User: How does this antibody Fv sit on its target, an aspartyl protease from Oscillatoriophycideae?

Target: MIQGEFNNRGELFFEVGLISADGEIVPVMAMLDTGFTGWLAIDNQDADSLGWRNYNYTRDMQTARGEAQFNLYEGKVVIEEEEFTVEVLGGNELVNIILGVLWLRTKRLVVDFPMGVLTLG

Starting design: VH: QVQLVQSGAEVKKPGASVKVSCKAFGYTSTGLPIHWVRQAPGQGLEWVGWINLLVRQQRYAQKFQGRVTMTRDTSISTAYMELSRLRSDDTAVYYCARRDSSYIRPFGSWGQGTMVTVSS VL: DIQMTQSPSSVSASVGDRVTIACQASQYVDTKVNWYQQRPGKAPQLLIYKASNLHSGVPSRFSGSGSGTDFTLTINSLQPEDFATYYCQQYQNGLYTFGGGTKLEIK

Co-folded model of the target and the binder:
């Protein structure tokens, strides 16, 4: 179980590890977004810097700005010292590293604004 | 094992800015962020923030938000911390620090420290 | 931000004594607490990571325990070289907070 943080807009942030192709664990802050139906979304430049395998394949996704294309990568995420190999969507101009709803198939999300509790586990 | 070497001592007037460098030697990995920690004379340790050298992400302690900027030059494995609008209470030794190659061993490597003195 | 309250602020003890230093987090931090030793004029050095794991080269007389909000550092059989200031640090959510420090003085 990891403790998260609410930002000043009420968005849900967690520290997770991303494993580079060289095997380094890169700690990042990721926003959990239940409106994203995947595992992980990241900016294409950051996915490339991590050395993640680009499948040279795209997926169309509905966004607030309409339909957009995302590149597909294979990436590795660390949560609570456990490693996960997941499909990653790479987009352009993504401000946040995003955790999607697929994590909630096996992990419990607790969001309690009045008590200031945010956990994923 | 990484070695962190910092720039030399600085003397500044109130209202100026200071930029401290931290160069990493003896490593091939860039994924671990560089942290900055300061210590005023006779006081405890205070975390300033971190900058990731691989992805474009940084975090600052709330106290320094708006006055600190962290940057990097990956071609020379160097992180920078710039603190603006200096006050006398910014007088401190500024350390850079990094996790060891183990992802669960925070701040196993420390720079030698850079004394920043802010006085009239 | 998560506050770390460290106690005591100082302690005097004799060689061979057992010393316990406490830290309390203002919020749940799981086991995400490190302990550092700082000798005068030197950079801090890591002693304990993730609440209870000894860093390489640290003598076994040092130990850490705790989870959630309450953490302790214990020094068994205090030695003269253990004169230093000790800091706890939490690292939940990529935000780092040090305790106020505990100065250990050898009688």
């Amino acid at each position: 179980m990891i403790q998260g943080e609410f930002n000043n807009r009420g968005e849900l942030f967690f520290e997770v590890g991303l494993i580079s192709a060289d095997g380094e664990i890169v700690p990042v802050m990721a926003m959990l977004d239940t409106g994203f139906t995947g595992w992980l979304a990241i900016d294409n430049q950051d996915a490339d810097s991590l050395g993640w395998r680009n499948y040279n394949y795209t997926r169309d996704m509905q966004t607030a700005r309409g339909e957009a294309q995302f590149n597909l990568y294979e990436g590795k995420v660390v949560i609570e010292e456990e490693e996960f190999t997941v499909e990653v969507l790479g987009g352009n101009e993504l401000v946040n590293i995003i955790l999607g709803v697929l994590w909630l198939r096996t992990k419990r999300l607790v969001v309690d604004f009045p008590m200031g509790v945010l956990t994923l586990g | 094992q990484v070695q962190l070497v910092q720039s030399g001592a600085e003397v500044k007037k109130p209202g100026a800015s200071v930029k401290v460098s931290c160069k990493a030697f003896g490593y091939t990995s860039t994924g671990l962020p560089i942290h900055w920690v300061r210590q005023a004379p006779g006081q405890g340790l205070e975390w300033v923030g971190w900058i990731n050298l691989l992805v474009r992400q940084q975090r600052y302690a709330q106290k320094f938000q708006g006055r600190v900027t962290m940057t990097r030059d990956t071609s020379i494995s160097t992180a920078y911390m710039e603190l603006s609008r200096l006050r006398s209470d910014d007088t401190a030794v500024y350390y850079c620090a990094r996790r060891d190659s183990s992802y669960i061993r925070p701040f196993g490597s420390w720079g030698q420290g850079t004394m920043v003195t802010v006085s009239s | 931000d998560i506050q770390m309250t460290q106690s005591p602020s100082s302690v005097s003890a004799s060689v061979g004594d057992r010393v316990t230093i406490a830290c309390q987090a203002s919020q749940y931090v799981d086991t995400k607490v490190n302990w550092y030793q700082q000798r005068p004029g030197k950079a801090p050095q890591l002693l304990i990571y993730k609440a209870s794991n000894l860093h390489s080269g640290v003598p076994s007389r040092f130990s850490g325990s705790g989870s959630g909000t309450d953490f302790t550092l214990t020094i068994n059989s205090l030695q003269p070289e253990d004169f230093a200031t000790y800091y706890c640090q939490q690292y939940q959510n990529g935000l780092y907070t040090f305790g106020g420090g505990t100065k250990l003085e050898i009688k």

Advisor: Heavy CDR-H2 supplies much of the interface, combining hydrophobic packing around target Leu50 with salt bridges to target Asp43, Asp46 and Glu5. CDR-H1 meets target Glu24 and Pro27, CDR-H3 reaches target Glu15, Ile25 and Glu81, and the light chain lies mainly along the target's N-terminal stretch.

All structures and outcomes here come from computational prediction, with no assay behind them. Numbering is sequential along each chain, and residues not marked heavy or light belong to the target. Each step is compared with the reference, the best design so far.

User: What do heavy Gly31Trp and Arg59Lys do together?

Advisor: Heavy Gly31 hydrogen-bonds to Glu24 through its backbone, while heavy Arg59 pairs with Glu5 and rests against Met29. The variant ranks worse. Tryptophan trades the hydrogen bond for packing, and lysine keeps the salt bridge but loses Met29. Either could be responsible.

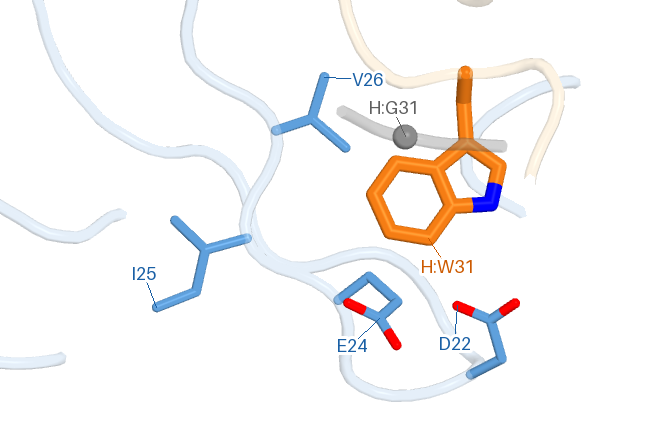
Heavy Gly31Trp near Asp22, Glu24, Ile25 and Val26, with the old side chain gray, the new one orange and target residues blue. The close-ups each come from a single predicted structure, whose polar contacts are dashed; the description keeps to bonds found in a majority of the models.

User: And heavy Arg105Lys?

Advisor: This CDR-H3 arginine has no lasting target contact. The mutation gives a predicted gain and enters the reference. Lysine makes no lasting contact either, though light Gln92 gains a hydrogen bond to Gln3, so the benefit may be indirect.

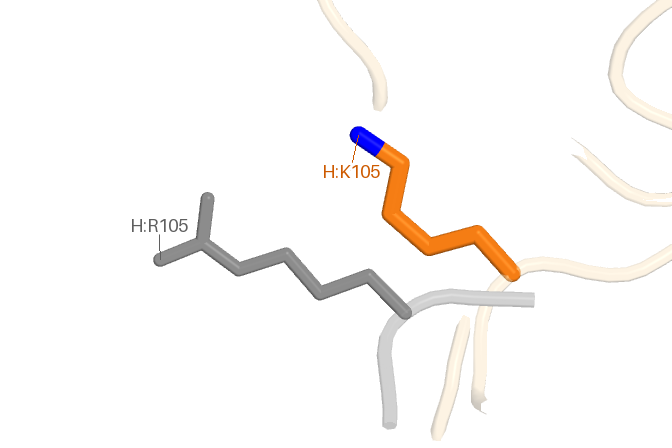
Heavy Arg105Lys, with no target residue close enough to draw.

User: What about heavy Asn52Ser with Leu53Met?

Advisor: In CDR-H2, the asparagine grazes Val26 and Pro27, and the leucine has no stable partner on the target. Predicted binding is stronger, so both mutations carry forward. Serine grazes only Val26, methionine stays unengaged, and neighboring heavy Leu54 packs against Leu50. The loop may settle better, but neither mutation can be credited alone.

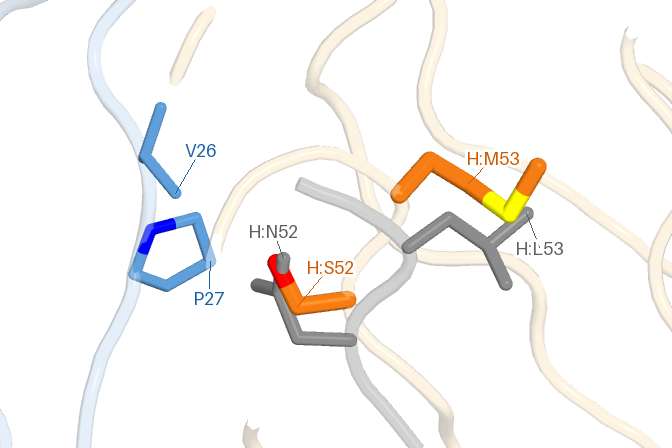
Heavy Asn52Ser and Leu53Met beside Val26 and Pro27.

User: How does heavy Leu54Tyr fare?

Advisor: The leucine lies against Ser49 and Leu50 in a target helix. Predicted affinity decreases, and the reference stands. Tyrosine touches Ser20, Glu24, Val26 and Leu50 and hydrogen-bonds to Asp22, but leaves Ser49. Its ring may fit less well beside the helix despite the added contacts.

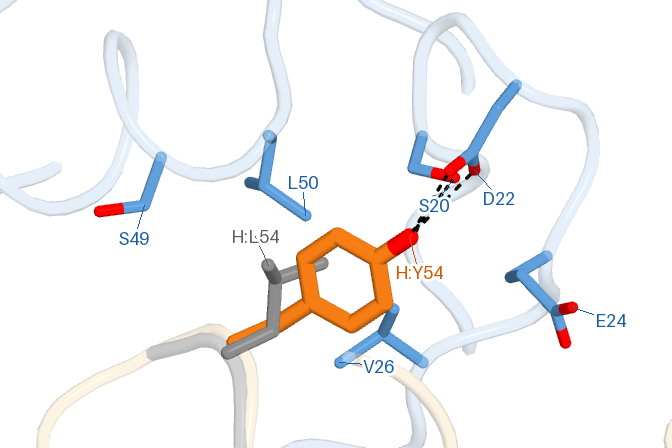
Heavy Leu54Tyr among Ser20, Asp22, Glu24, Val26, Ser49 and Leu50.

User: What happens with heavy Pro33Phe?

Advisor: This CDR-H1 proline sits against Pro27. The predicted loss is large, so proline stays. No reliable pose emerges for the variant; plausibly the bigger ring crowds the target, or the loop needs proline's rigidity.

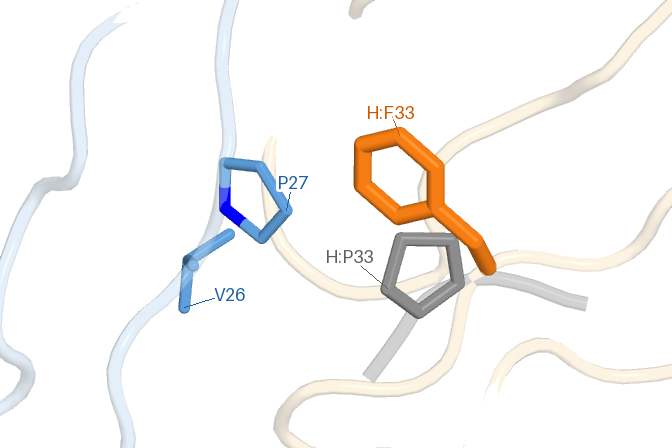
Heavy Pro33Phe beside Val26 and Pro27.

User: And heavy Val55Tyr?

Advisor: The valine nestles against Asp46 and Leu50 on the helix. Tyrosine ranks far worse and is dropped. Its contacts are uncertain because the complex cannot be placed confidently, but a space suited to valine is probably too tight for it.

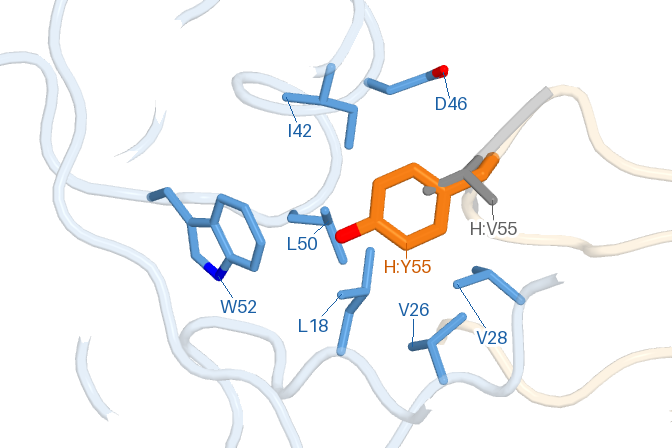
Heavy Val55Tyr laid onto the earlier design's pose, near Val26, Val28, Asp46 and Leu50.

User: What does heavy Leu54Arg do?

Advisor: It replaces the same leucine on Ser49 and Leu50. Predicted binding is about the same, so leucine remains. Arginine forms salt bridges with Asp22 and Glu24, lies against Val26 and hydrogen-bonds with Ser49. Unlike tyrosine, it is flexible and retains Ser49, which may explain why it is tolerated.

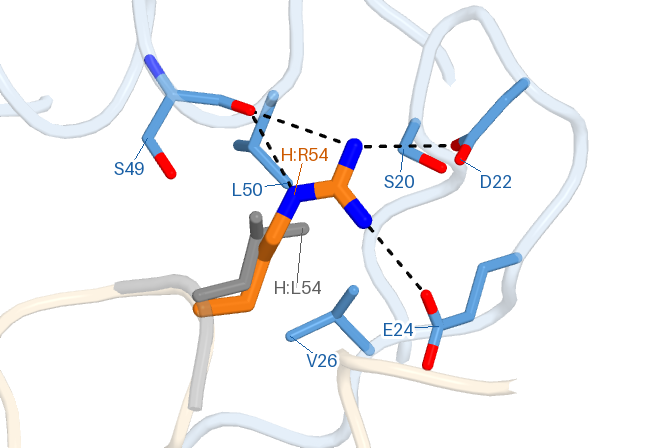
Heavy Leu54Arg among Asp22, Glu24, Val26 and Ser49.

User: What about light Lys50Asn?

Advisor: This CDR-L2 lysine forms a salt bridge with Glu81. The ranking hardly moves, and the reference is unchanged. Asparagine has no persistent contact, suggesting the bridge contributes little, as is common when water competes for the charges.

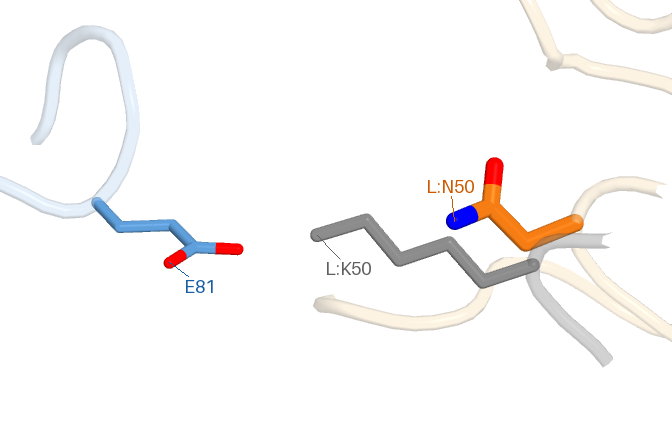
Light Lys50Asn near Glu81.

User: How about heavy Arg59Lys with light Tyr28His?

Advisor: The arginine engages Glu5 and Met29, and the CDR-L1 tyrosine rests on Gln3. The result is a predicted loss, so neither mutation is kept. Lysine again holds Glu5 without Met29, and histidine only brushes Gln3. Heavy Trp50 gains packing on Met29 and light Asn93 on Glu5, apparently without compensating. Both steps containing heavy Arg59Lys rank worse, but neither isolates it.

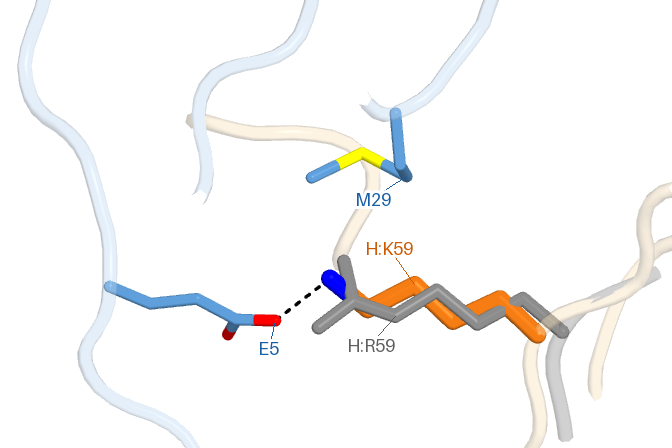
Heavy Arg59Lys beside Glu5 and Met29.

User: And heavy Arg56Tyr with light Tyr28Gln?

Advisor: Heavy Arg56 forms salt bridges with Asp43 and Asp46 and lies along Gln45, while light Tyr28 meets Gln3. Predicted binding is weaker, and the pair is dropped. The new tyrosine retains only a backbone hydrogen bond to Asp46, and glutamine scarcely reaches Gln3. Losing the charge facing two aspartates is a likely cause, though the light mutation may contribute.

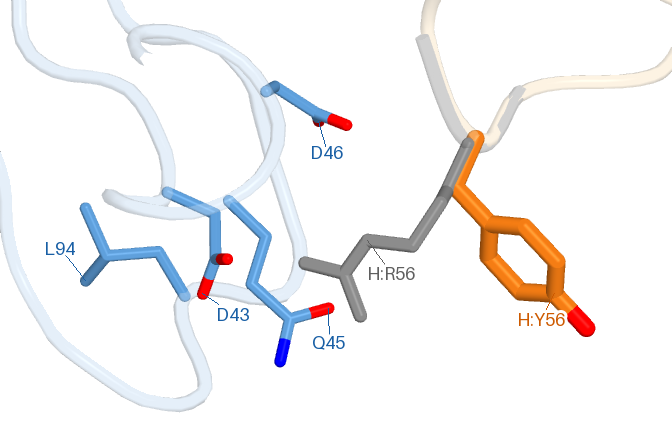
Heavy Arg56Tyr near Asp43, Gln45, Asp46 and Leu94.

User: What follows from heavy Ser29Arg with Trp50Ser?

Advisor: In the reference, the serine just brushes Glu24, and the tryptophan skims Pro27 and Met29. This combination ranks worse and is set aside. Arginine still only brushes Glu24, and the new serine loses touch with the target. Light Gly94 loses its backbone hydrogen bond to Glu15, although heavy Lys105, light Gln92 and light Asn93 gain packing. Removing the bulky tryptophan might shift nearby loops, but its effect is not separated.

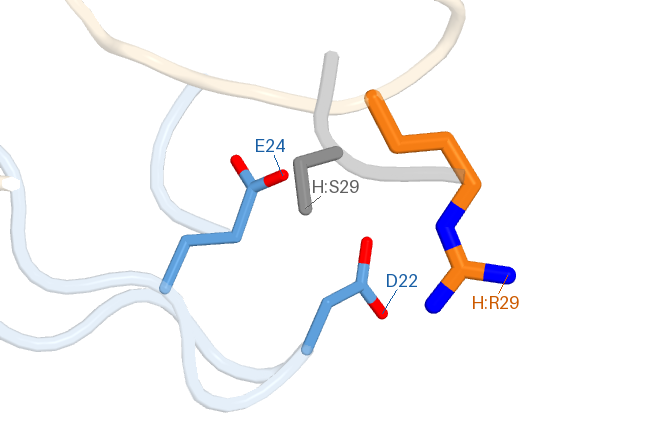
Heavy Ser29Arg near Asp22 and Glu24.

User: What does heavy Arg99Lys change?

Advisor: This CDR-H3 arginine, paired with Glu15 at the start, now only grazes Glu15 and Pro27. Predicted affinity is essentially level, leaving the reference in place. Lysine has no regular contact, while heavy Tyr103 gains packing on Pro27. The arginine's contacts seem dispensable.

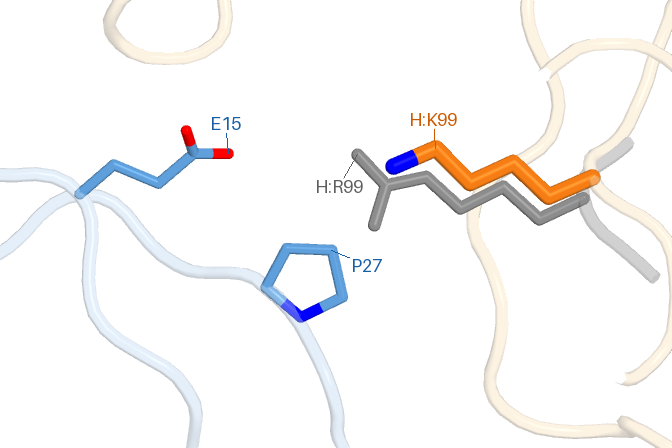
Heavy Arg99Lys near Glu15 and Pro27.

User: And heavy Thr30Arg?

Advisor: The CDR-H1 threonine makes marginal contact with Glu24. The variant ranks about the same and is not adopted. Arginine adds a salt bridge to Asp22 and a backbone hydrogen bond to Glu24, perhaps offset by the cost of ordering and desolvating a long side chain.

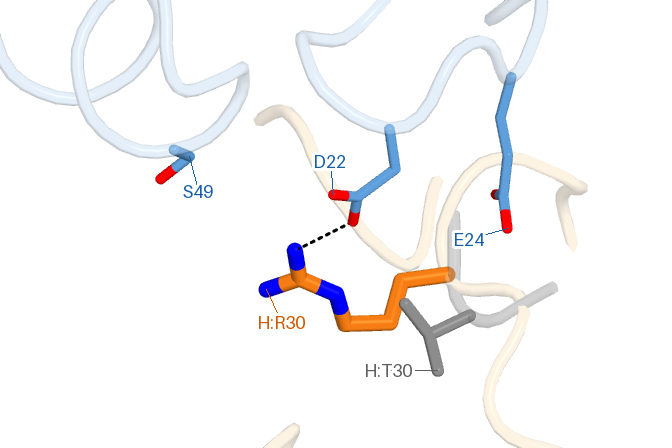
Heavy Thr30Arg near Asp22, Glu24 and Ser49.

User: How does heavy Arg99Pro fare?

Advisor: Again the arginine only skims Glu15 and Pro27. Predicted affinity increases, making this the reference. Proline has no sustained target contact, so contacts do not explain the gain. Since lysine is neutral here, removing the positive charge or stiffening CDR-H3 may be what helps.

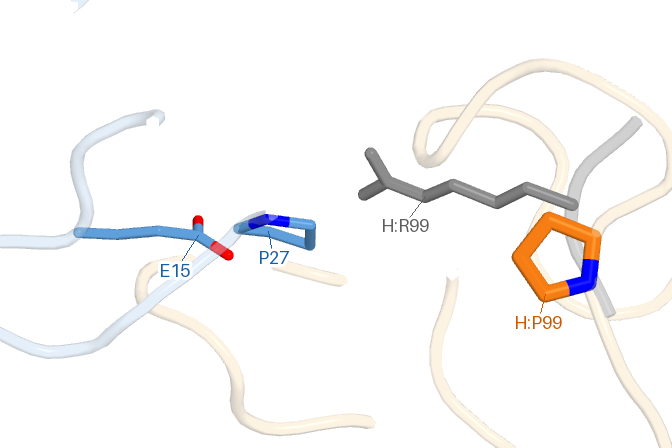
Heavy Arg99Pro near Glu15 and Pro27.

User: What about heavy Leu32Gly with Phe107Leu?

Advisor: The leucine lightly touches Glu24 and Ile25, and the phenylalanine has no consistent contact. There is no clear predicted change, so the reference holds. Neither replacement engages the target. Heavy Lys105 gains a salt bridge to Glu15 while heavy Ser29 loses packing on Glu24, and these may cancel.

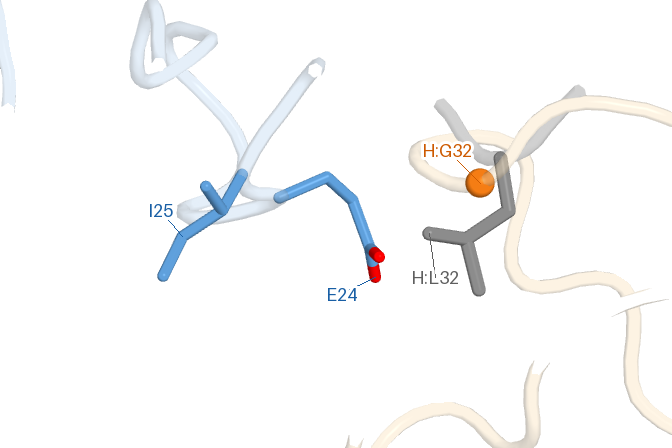
Heavy Leu32Gly beside Glu24 and Ile25.

User: And heavy Gly31Val?

Advisor: The glycine's backbone hydrogen-bonds to Glu24. Predicted binding weakens, and glycine stays. Like tryptophan, valine packs against Glu24 but loses that bond, suggesting that a side chain here obstructs the backbone's close approach.

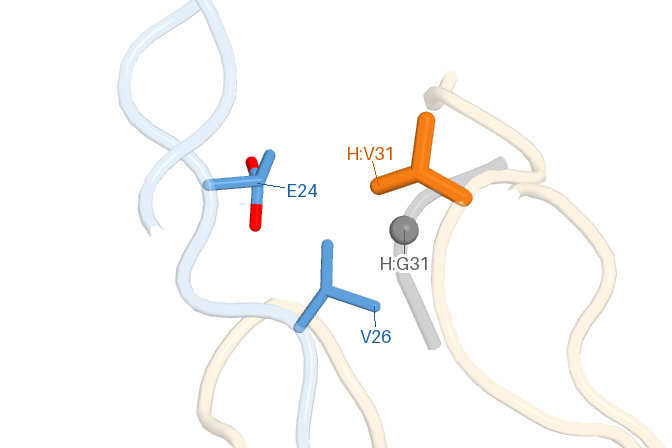
Heavy Gly31Val beside Glu24 and Val26.

User: Which design ranks best overall?

Advisor: The one with heavy Asn52Ser, Leu53Met, Arg99Pro and Arg105Lys. It ranks far better than the start and has a confidently predicted interface, although none of these residues makes a firm target contact.

Its sequence: VH: QVQLVQSGAEVKKPGASVKVSCKAFGYTSTGLPIHWVRQAPGQGLEWVGWISMLVRQQRYAQKFQGRVTMTRDTSISTAYMELSRLRSDDTAVYYCARPDSSYIKPFGSWGQGTMVTVSS VL: DIQMTQSPSSVSASVGDRVTIACQASQYVDTKVNWYQQRPGKAPQLLIYKASNLHSGVPSRFSGSGSGTDFTLTINSLQPEDFATYYCQQYQNGLYTFGGGTKLEIK

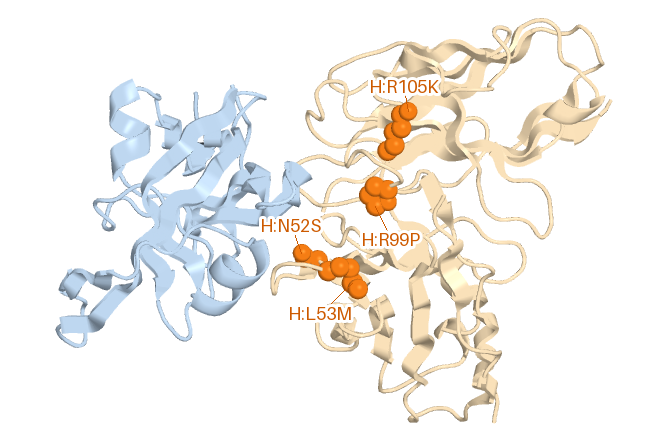
The final complex, with the target pale blue, the binder pale orange and side chains that differ from the start as orange spheres.

User: What does this target want from a binder?

Advisor: The predictions favor a CDR-H2 that combines compact packing with positive charge: heavy Val55 and Leu54 against the helix, heavy Gln57 on Val28 and Met29, and probably arginine at heavy 56 for Asp43 and Asp46 and at heavy 59 for Glu5 and Met29. In CDR-H1, they favor heavy Gly31 for its backbone bond to Glu24 and heavy Pro33 against Pro27. Heavy Tyr103 on Pro27, light Tyr28 on Gln3, light Asn93 on Gly4 and light Gly94 on Glu15 extend the modelled interface, with proline at heavy 99 and lysine at heavy 105 preferred behind it.

They disfavor aromatic bulk at heavy 33 and 55 most strongly, followed by tyrosine at heavy 54 and replacing the glycine at heavy 31. Extra salt bridges to Asp22 or Glu24 bring no predicted gain.